Biochemist: The target is a beta-lactamase-inhibitor-like, PepSY-like domain-containing protein from Tenacibaculum, possibly just one domain of it, and the binder is an antibody Fv.

Target: MRIFVLLVFSVALSAFSQQKFEREYRIKIEEVPAEAKAFINKCKFDKKVKWYAEESQDGKTIEAKSCKNKYKYSVEFSSDGKIIDIEKTVKWKEIQKETKRNIKQTLSQKFKKFKIKKAQIQWKTDEDTYLKLMNRASKTTIKELFELIVKGKKESSYNLYEILFDTKGNIVKELKFAPQNTDNLEF

Starting Fv: VH: QVQLQESGGGLVQPRGSLKLSCAASGFKVSWTNMNWVRQAPGKGLEWVARIGTEDQNYATYYADSVRDRFTISRDDSQSMLYLQMNNLKTEDTGIYYCVRDQLGIGFDYWGQGTTLTVSS VL: DIQLTQSPSSLAVSAGEKVTMNCKSSQNSLQAQNNRYTRAWYRQKPGQSPKLLIYWAFVQYSGVPDRFTGSGSGTDFTLTISSVQAEDLAVYYCKQYSPGPTFGGGTKLEIK

The two are predicted to dock like this:
């Protein structure tokens, strides 16, 4: 059972909210939109695809998780089955040297101390380009974003943060987890 | 096939009231945030109101121009969206669009609109 | 509240030409940076409802031709049409969240 704590006050309510919470549960293939199933079939994952509904501060989406070429992937869809993004889980050392330096520089300016708990490369593009990326089309070029789970200390205590970076270390999006939602972030 | 069909527009005198409806089908309506957007004659688009899903406790949000006069609501069992408009002003005249907001994408499907005219 | 200022307010071009439209946010640099990926572009053809073209600042919506691209930095973002076609006659609106959705005033595109 997951515990949701929505600590929302005033100014930034909604999309709107600056607090990260997340509830994820398995769904049956019959509950998955046909468009999402068709896209996943074309990706040709190496393992059986697990499907989830994901509830967050901004609404509900559908997520497919599987593996290809020894990497874990998460594919997120809108509730009617249109693709939103693909995330590839990587080790920190697999990220390009200059990008790592830029991100660490930003994190050092933001936090007194920090630890990177998880790193993902995020792709956001059109459907044909996603399929080229997943099926190794040789000349596919796309901007990559880097989603990190960071344990960071700003003042006196540590918090967990979800931070999306570009290659230059600019923050694209930052969400702080509610204290009670930091348990079992590994979905 | 996604469908959004607005109805209930018409001619109303200032300070009057009117309720707009939107029938939605072809998608998981209960999982989808819904909005009203309006467009005055010859003018641009203006967001009016938003209502969240059951998971968001049906949270509502309003543009400042309509706050306290307009009420957005929904009935997921009938796949309906509503906009109750009270104390209408001539500035409220325009086409009112029912719009779905797909999380992660945006306002990706709009109805054809229903026209409200506020005139004495 | 923020304002989105679109420029030009109107323009006319010949088919095949490249068009760039601008949208400027009234937010300060930090707020604009934090909200840049909420940016979207819509096309409204005469007598029709708006249609989504670009979301997440640069991602083409399903079915949108490759000639439409979004970009931008800081408080400014743009829609580019690389080779305008007759069917592109429309008014184009930018949109951004901050915190609620705000639309720009529109750019009217005419084809000579």
């Amino acid at each position: 059972m997951r515990i949701f704590v929505l600590l929302v006050f005033s100014v930034a309510l909604s999309a709107f909210s600056q607090q990260k919470f997340e509830r994820e549960y398995r769904i049956k293939i019959e509950e998955v939109p046909a468009e999402a199933k068709a896209f996943i079939n074309k990706c040709k994952f190496d393992k059986k695809v697990k499907w989830y509904a994901e509830e967050s501060q901004d609404g509900k989406t559908i997520e497919a998780k599987s593996c290809k070429n020894k990497y874990k992937y998460s594919v997120e869809f809108s509730s009617d089955g249109k693709i939103i993004d693909i995330e590839k889980t990587v080790k920190w050392k697999e990220i390009q040297k200059e990008t790592k330096r830029n991100i660490k520089q930003t994190l050092s300016q933001k936090f007194k101390k920090f630890k990177i708990k998880k790193a993902q490369i995020q792709w956001k593009t059109d459907e044909d380009t996603y399929l080229k990326l997943m099926n190794r089309a040789s000349k596919t070029t796309i901007k990559e974003l880097f989603e990190l789970i960071v344990k960071g200390k700003k003042e006196s205590s540590y918090n967990l943060y979800e931070i999306l970076f570009d290659t230059k270390g600019n923050i694209v999006k930052e969400l702080k987890f509610a204290p009670q939602n930091t348990d079992n972030l590994e979905f | 096939q996604v469908q959004l069909q607005e109805s209930g527009g018409g001619l109303v005198q200032p300070r009057g009231s009117l309720k707009l409806s939107c029938a939605a089908s072809g998608f998981k309506v209960s999982w989808t945030n819904m909005n009203w957007v309006r467009q005055a004659p010859g003018k641009g688009l203006e967001w009016v109101a938003r209502i969240g899903t059951e998971d968001q406790n049906y949270a509502t949000y309003y543009a400042d121009s309509v706050r306290d006069r307009f009420t957005i609501s929904r009935d997921d069992s009938q796949s309906m969206l509503y906009l109750q408009m009270n104390n209408l002003k001539t500035e409220d005249t325009g086409i009112y669009y029912c719009v779905r907001d797909q999380l992660g994408i945006g306002f990706d499907y709009w109805g054809q609109g229903t026209t409200l005219t506020v005139s004495s | 509240d923020i304002q989105l200022t679109q420029s030009p307010s109107s323009l006319a071009v010949s088919a095949g030409e490249k068009v760039t439209m601008n949208c400027k946010s009234s937010q300060n640099s930090l707020q604009a940076q934090n909200n840049r990926y909420t940016r979207a572009w819509y096309r409204q053809k005469p007598g029709q409802s708006p249609k989504l073209l670009i979301y997440w600042a640069f991602v083409q919506y399903s079915g949108v031709p490759d000639r439409f691209t979004g970009s931008g930095s800081g408080t400014d973002f743009t829609l580019t049409i690389s080779s305008v076609q007759a069917e592109d006659l429309a008014v184009y609106y930018c949109k951004q969240y901050s915190p609620g959705p705000t639309f720009g005033g529109g750019t009217k595109l005419e084809i000579k």

Where does the antibody sit?

Structural biologist: Numbering each chain sequentially, the heavy chain covers target D58 to I62 and S78 to K82, while the light chain reaches target K124, L164, D166 and V172. The structures and their effects on binding are all predictions, which may be mistaken.

Biochemist: The starting design is our first template. What happens with light-chain N34Y+Y37W+Y55D?

Structural biologist: The modelled interface deteriorates sharply. In the template, light-chain Y37 packs on target V172, N34 grazes that valine, and framework Y55 brushes target I83. The variant has no reliable pose, so crowding in CDR-L1 or the new charge are only possible explanations.

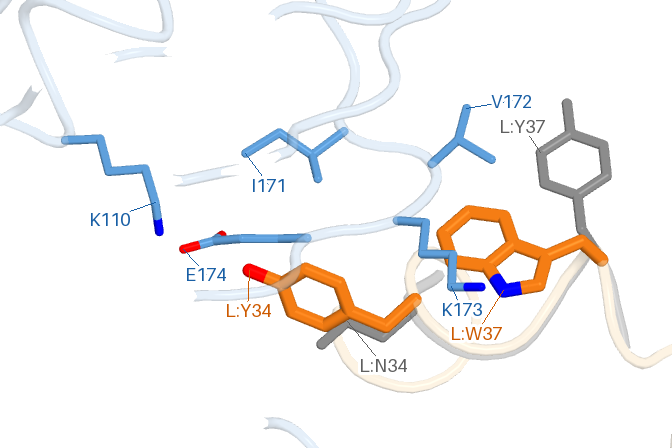
Light-chain N34Y+Y37W laid onto the template's pose near target I171, V172 and K173, with old side chains gray, new ones orange and target residues blue. Dashes in these pictures mark polar contacts in a single prediction; the text goes by what most predictions agree on, which may be fewer bonds.

Biochemist: And light-chain S29L?

Structural biologist: The modelled interaction is essentially unchanged. Neither serine nor leucine at this CDR-L1 position holds a contact with the target, so the extra hydrophobic surface apparently goes unused.

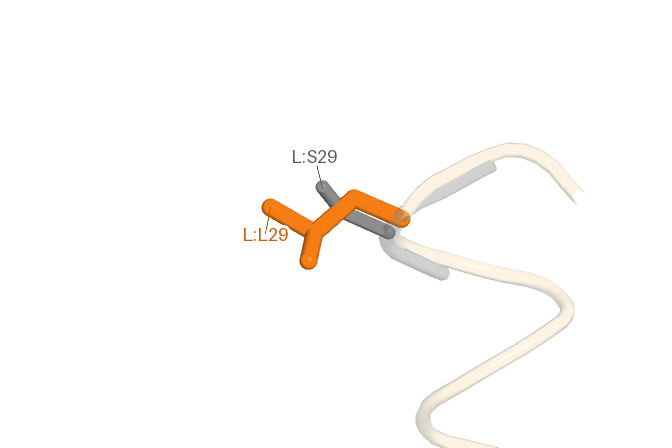
Light-chain S29L, with no target residue close enough to draw.

Biochemist: What does light-chain Y37S do?

Structural biologist: It is predicted to boost binding and becomes the template. Serine gives up the tyrosine's packing on target V172, but hydrogen bonds appear from light-chain Q33 to the backbone of target I171 and from heavy-chain R50 to that of target D58. Heavy-chain Q102 loses one to target S79. Removing the ring may let the loops settle more comfortably.

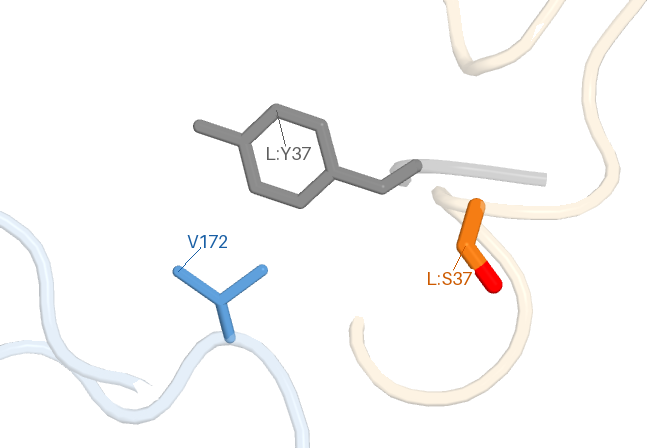
Light-chain Y37S beside target V172.

Biochemist: How does heavy-chain D108N fare?

Structural biologist: It is far inferior by the score, with no dependable pose. This CDR-H3 aspartate only grazes target K82 and lies near the like-charged target D80, so neutralizing it might look harmless. The contacts don't explain the drop; perhaps the aspartate supports the loop's shape.

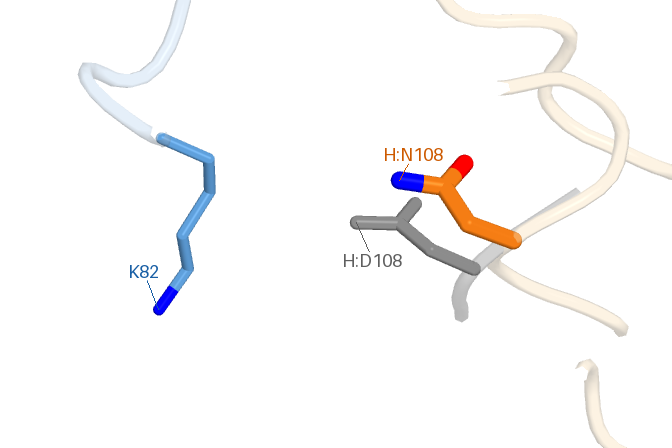
Heavy-chain D108N near target K82.

Biochemist: What about heavy-chain D55S+L103A with light-chain Q33G?

Structural biologist: The modelled interaction gets stronger, and all three carry forward. Heavy-chain S55 in CDR-H2 removes a negative charge beside target E55, at the cost of a salt bridge to target K60. Heavy-chain A103 in CDR-H3 keeps the packing on target D58 and G59 but lets go of T61. Light-chain G33 loses the glutamine's hydrogen bond to target I171.

Meanwhile heavy-chain W31 gains a backbone-to-backbone hydrogen bond with target K60, and heavy-chain N33 and R50 bond to the backbone of target Q57, though some other hydrogen bonds go. Smaller side chains may allow a closer fit, but no single mutation can take the credit.

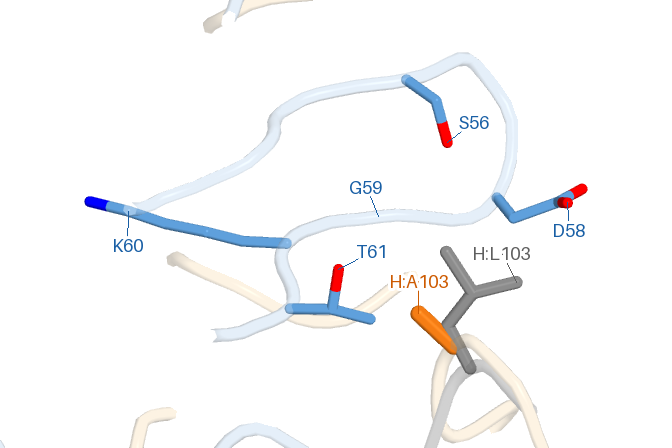
Heavy-chain L103A against target D58, G59, K60 and T61.

Biochemist: Next is heavy-chain R50K with light-chain G33W+W56Y.

Structural biologist: The modelled interaction gets weaker. Heavy-chain K50, with less reach than arginine, loses the bond to the backbone of target Q57. Light-chain W33 adds packing on target N170 and I171, and Y56 in CDR-L2 still rests on target K124 and L164. The pose shifts, so the added packing may come at the expense of the overall fit.

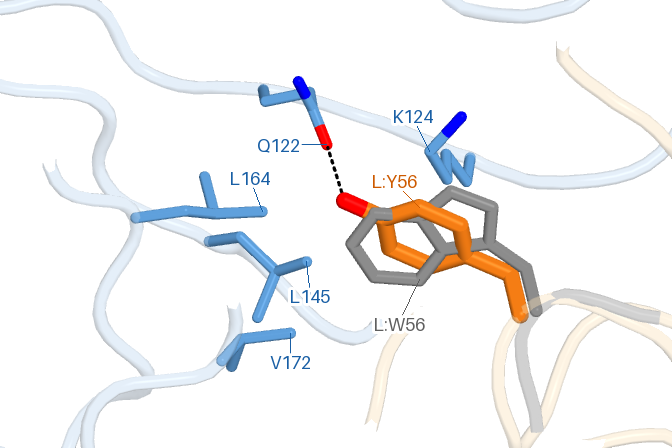
Light-chain W56Y among target K124, L145, L164 and V172.

Biochemist: And heavy-chain Q102E+G104V with light-chain S37Y+Y55D?

Structural biologist: That set is predicted to diminish binding greatly. Heavy-chain E102 stays on target S78 and S79 but loses the glutamine's hydrogen bond to D80, while heavy-chain V104 packs on target I84. Light-chain D55 forms a salt bridge with target K124, and the restored Y37 finds no lasting contact. The pose moves and light-chain R36 loses its salt bridge to target D166. New contacts evidently need not compensate for disturbing existing ones.

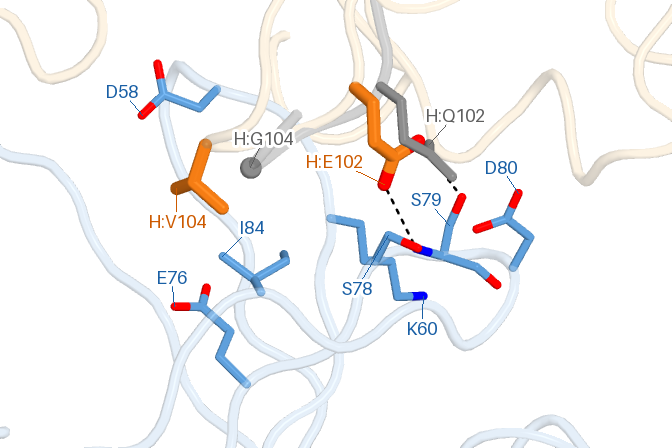
Heavy-chain Q102E+G104V near target S78, S79, D80 and I84.

Biochemist: What about heavy-chain G104N alone?

Structural biologist: It is level with the template by the score. Where glycine only skimmed target I84, asparagine packs on it and hydrogen-bonds to target E76. Heavy-chain Q102 loses its bond to target D80, which may offset the gain, and the glycine stays.

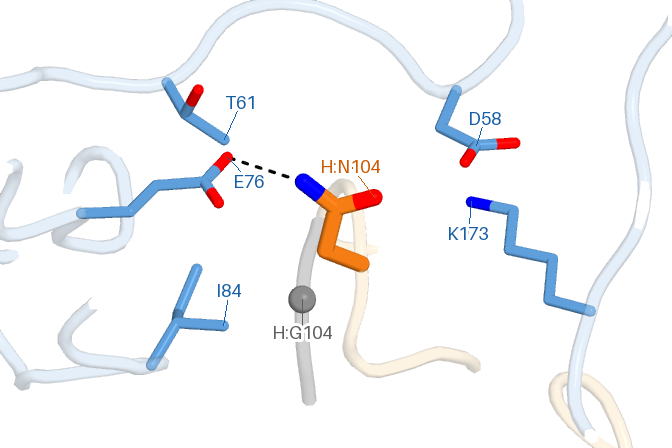
Heavy-chain G104N beside target E76 and I84.

Biochemist: What comes of heavy-chain K28L+W31F+G52K with light-chain A32G?

Structural biologist: The modelled interface improves, making this the template. In CDR-H1, heavy-chain K28 had no stable contact by this stage, whereas leucine packs on target P33 and I62 and makes a backbone-to-backbone hydrogen bond with target S79. Heavy-chain F31 keeps the tryptophan's hold on target K60 and I62, trading S79 for A53 and T61. Heavy-chain K52 only grazes target Q57, and light-chain position 32 stays out of contact.

The pose shifts, bringing heavy-chain V2 onto target D80 and F27 onto target S79 and D80, while several hydrogen bonds to the backbone of target S56 to D58 disappear. Nonpolar side chains meeting a nonpolar patch are the likeliest explanation, though none of the four mutations is tested alone.

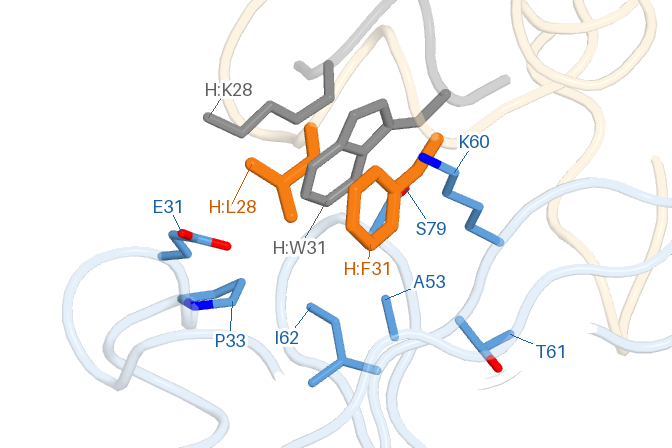
Heavy-chain K28L+W31F against target P33, A53, K60, T61, I62 and S79.

Biochemist: How about heavy-chain T53I+Q56N+Q102E?

Structural biologist: Predicted binding hardly moves, so the template stands. In CDR-H2, heavy-chain I53 packs on target G59 and K60, where threonine only brushed G59, and N56 remains as peripheral as the glutamine. Heavy-chain E102 retains the hydrogen bonds to target S79 but puts a negative charge near target D80. Packing and repulsion may cancel.

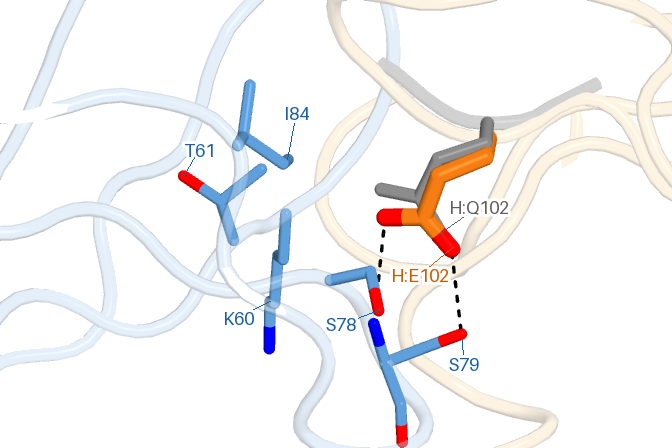
Heavy-chain Q102E near target S78 and S79.

Biochemist: Does light-chain V59I change anything?

Structural biologist: The modelled interaction holds steady. Valine and isoleucine both pack on target K124 from CDR-L2, and the extra carbon finds no new partner.

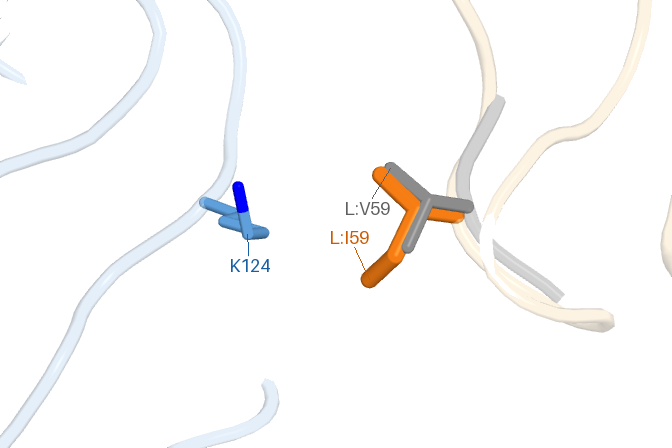
Light-chain V59I against target K124.

Biochemist: Then heavy-chain F27H+N33D with light-chain Y55G?

Structural biologist: The modelled interaction gets much weaker, and no pose can be trusted. Heavy-chain F27 was packing on target S79 and D80, and histidine is more polar. Heavy-chain N33 was bonding to the backbone of target Q57, and aspartate lacks its hydrogen-bond donor. Light-chain Y55 only skims target I84 and K124, yet every variant replacing it fares badly. It may support the neighbouring loops, although it never changes alone.

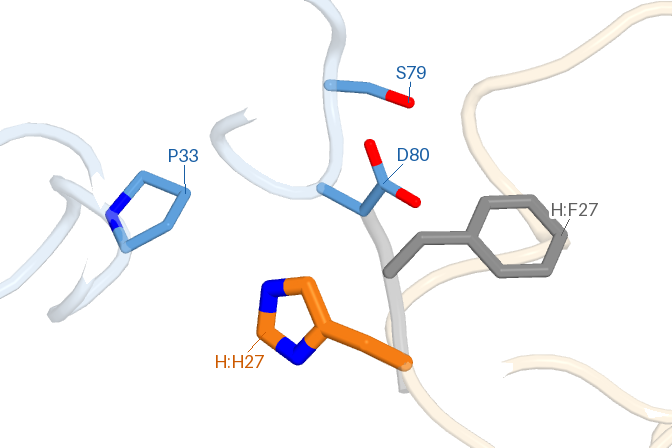
Heavy-chain F27H near target P33, S79 and D80.

Biochemist: What happens with heavy-chain F27L+F31Q and light-chain P99W?

Structural biologist: The modelled interface deteriorates badly. Heavy-chain L27 loses the ring's contacts with target S79 and D80. Heavy-chain Q31 keeps the backbone bond to target K60 but no longer packs on A53, T61 or I62. Light-chain W99 in CDR-L3 merely grazes target F187, where proline made no contact. As the pose shifts, heavy-chain L28 comes away from target P33 and S79, suggesting that the two CDR-H1 rings help seat the whole loop.

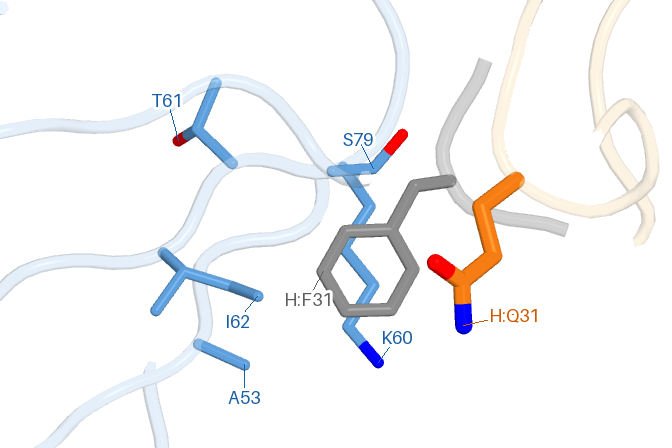
Heavy-chain F31Q near target A53, K60, T61, I62 and S79.

Biochemist: And heavy-chain G104N on the present template?

Structural biologist: Again, predicted binding is about the same. Asparagine bonds to target E76, where glycine just brushed target I84 and K124. That bond may only repay the cost of taking polar groups out of water.

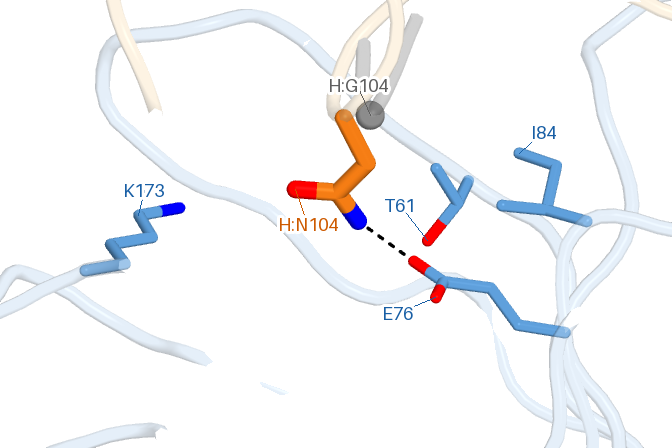
Heavy-chain G104N near target T61, E76 and I84.

Biochemist: What does heavy-chain Q56N do by itself?

Structural biologist: It is neither superior nor inferior by the score. Glutamine lightly touched target F21, E55 and Q57; the shorter asparagine bonds to the backbone of target S56 and packs on Q57. The pose shifts with no net benefit, so the glutamine stays.

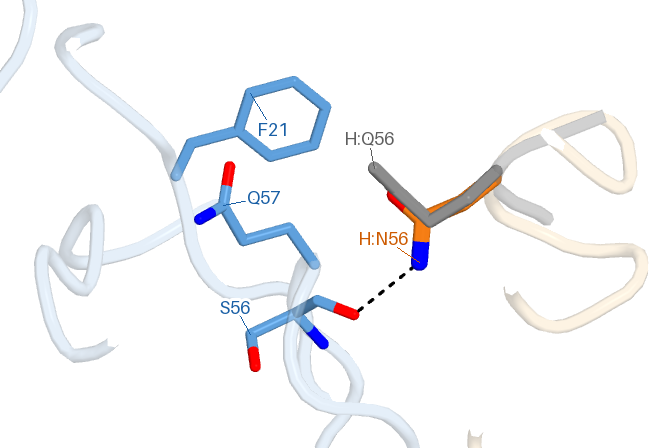
Heavy-chain Q56N near target F21, S56 and Q57.

Biochemist: How does heavy-chain L28M+F31R+I105V turn out?

Structural biologist: It is predicted to diminish binding severely, leaving no credible pose. In the template, heavy-chain L28 and F31 share target I62, and I105 in CDR-H3 packs on target I84. Arginine would bring a positive charge to a nonpolar patch beside target K60. That makes it my main suspect, but the other two mutations could contribute.

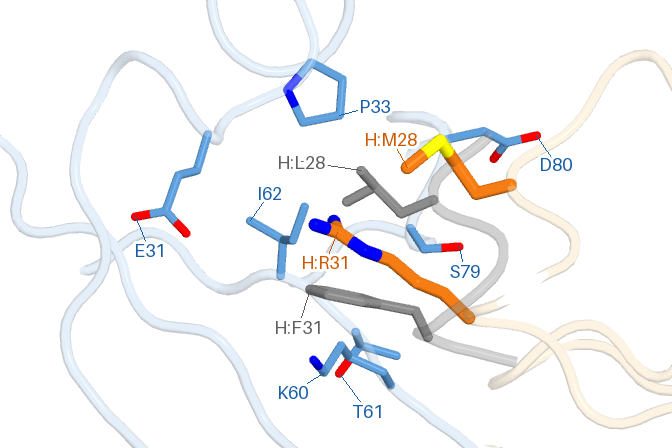
Heavy-chain L28M+F31R near target P33, K60, I62 and S79.

Biochemist: And heavy-chain D101N?

Structural biologist: The modelled interface neither improves nor deteriorates appreciably. This CDR-H3 aspartate scarcely meets target D58, whereas asparagine hydrogen-bonds to both its side chain and its backbone. The contacts don't explain why that brings no gain, and the mutation is not kept.

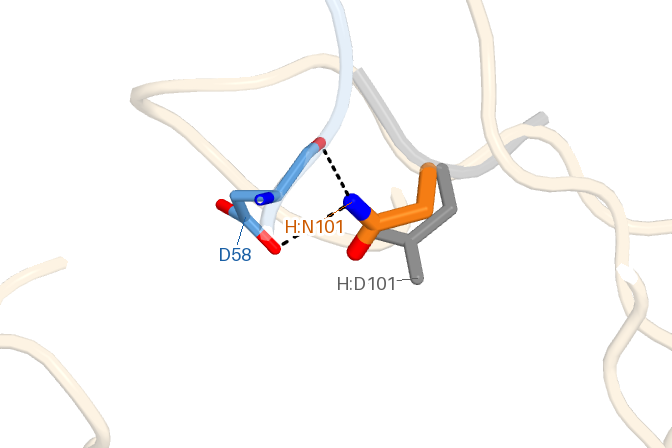
Heavy-chain D101N beside target D58.

Biochemist: Which design is best overall?

Structural biologist: The one carrying heavy-chain K28L+W31F+G52K+D55S+L103A and light-chain A32G+Q33G+Y37S. It is far superior to the start by the score, and its interface is predicted with confidence.

Final Fv: VH: QVQLQESGGGLVQPRGSLKLSCAASGFLVSFTNMNWVRQAPGKGLEWVARIKTESQNYATYYADSVRDRFTISRDDSQSMLYLQMNNLKTEDTGIYYCVRDQAGIGFDYWGQGTTLTVSS VL: DIQLTQSPSSLAVSAGEKVTMNCKSSQNSLQGGNNRSTRAWYRQKPGQSPKLLIYWAFVQYSGVPDRFTGSGSGTDFTLTISSVQAEDLAVYYCKQYSPGPTFGGGTKLEIK

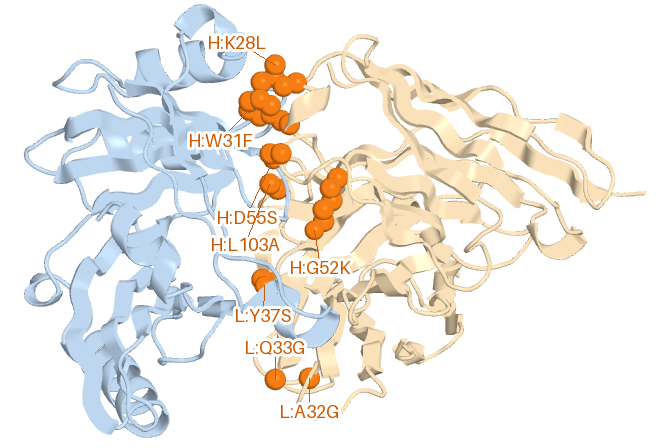
The final complex, with the target pale blue, the binder pale orange and side chains that differ from the start as orange spheres.

Biochemist: So what does this target want from a binder?

Structural biologist: The predictions favor a hydrophobic CDR-H1, with heavy-chain F27 on target S79 and D80, and L28 and F31 covering target P33, A53 and I62. Around it they favor polar partners: heavy-chain N33 for the backbone of target Q57, a neutral S55 for target E55, Q102 for target S79 and a positive R100 for target D80. Heavy-chain A103 fits against target D58 and G59, and I105 covers target I84.

On the light chain, they favor a positive R36 facing target D166, nonpolar W56, F58 and V59 across target K124, L145, L164 and V172, and a small serine at position 37, the only improvement traced to a single mutation.

They argue against neutralizing heavy-chain D108 and, less directly, against replacing light-chain Y55 or the rings at heavy-chain 27 and 31. Extra hydrogen bonds from heavy-chain 56, 101 or 104 bring no predicted gain, so a new contact is not enough reason to keep a mutation.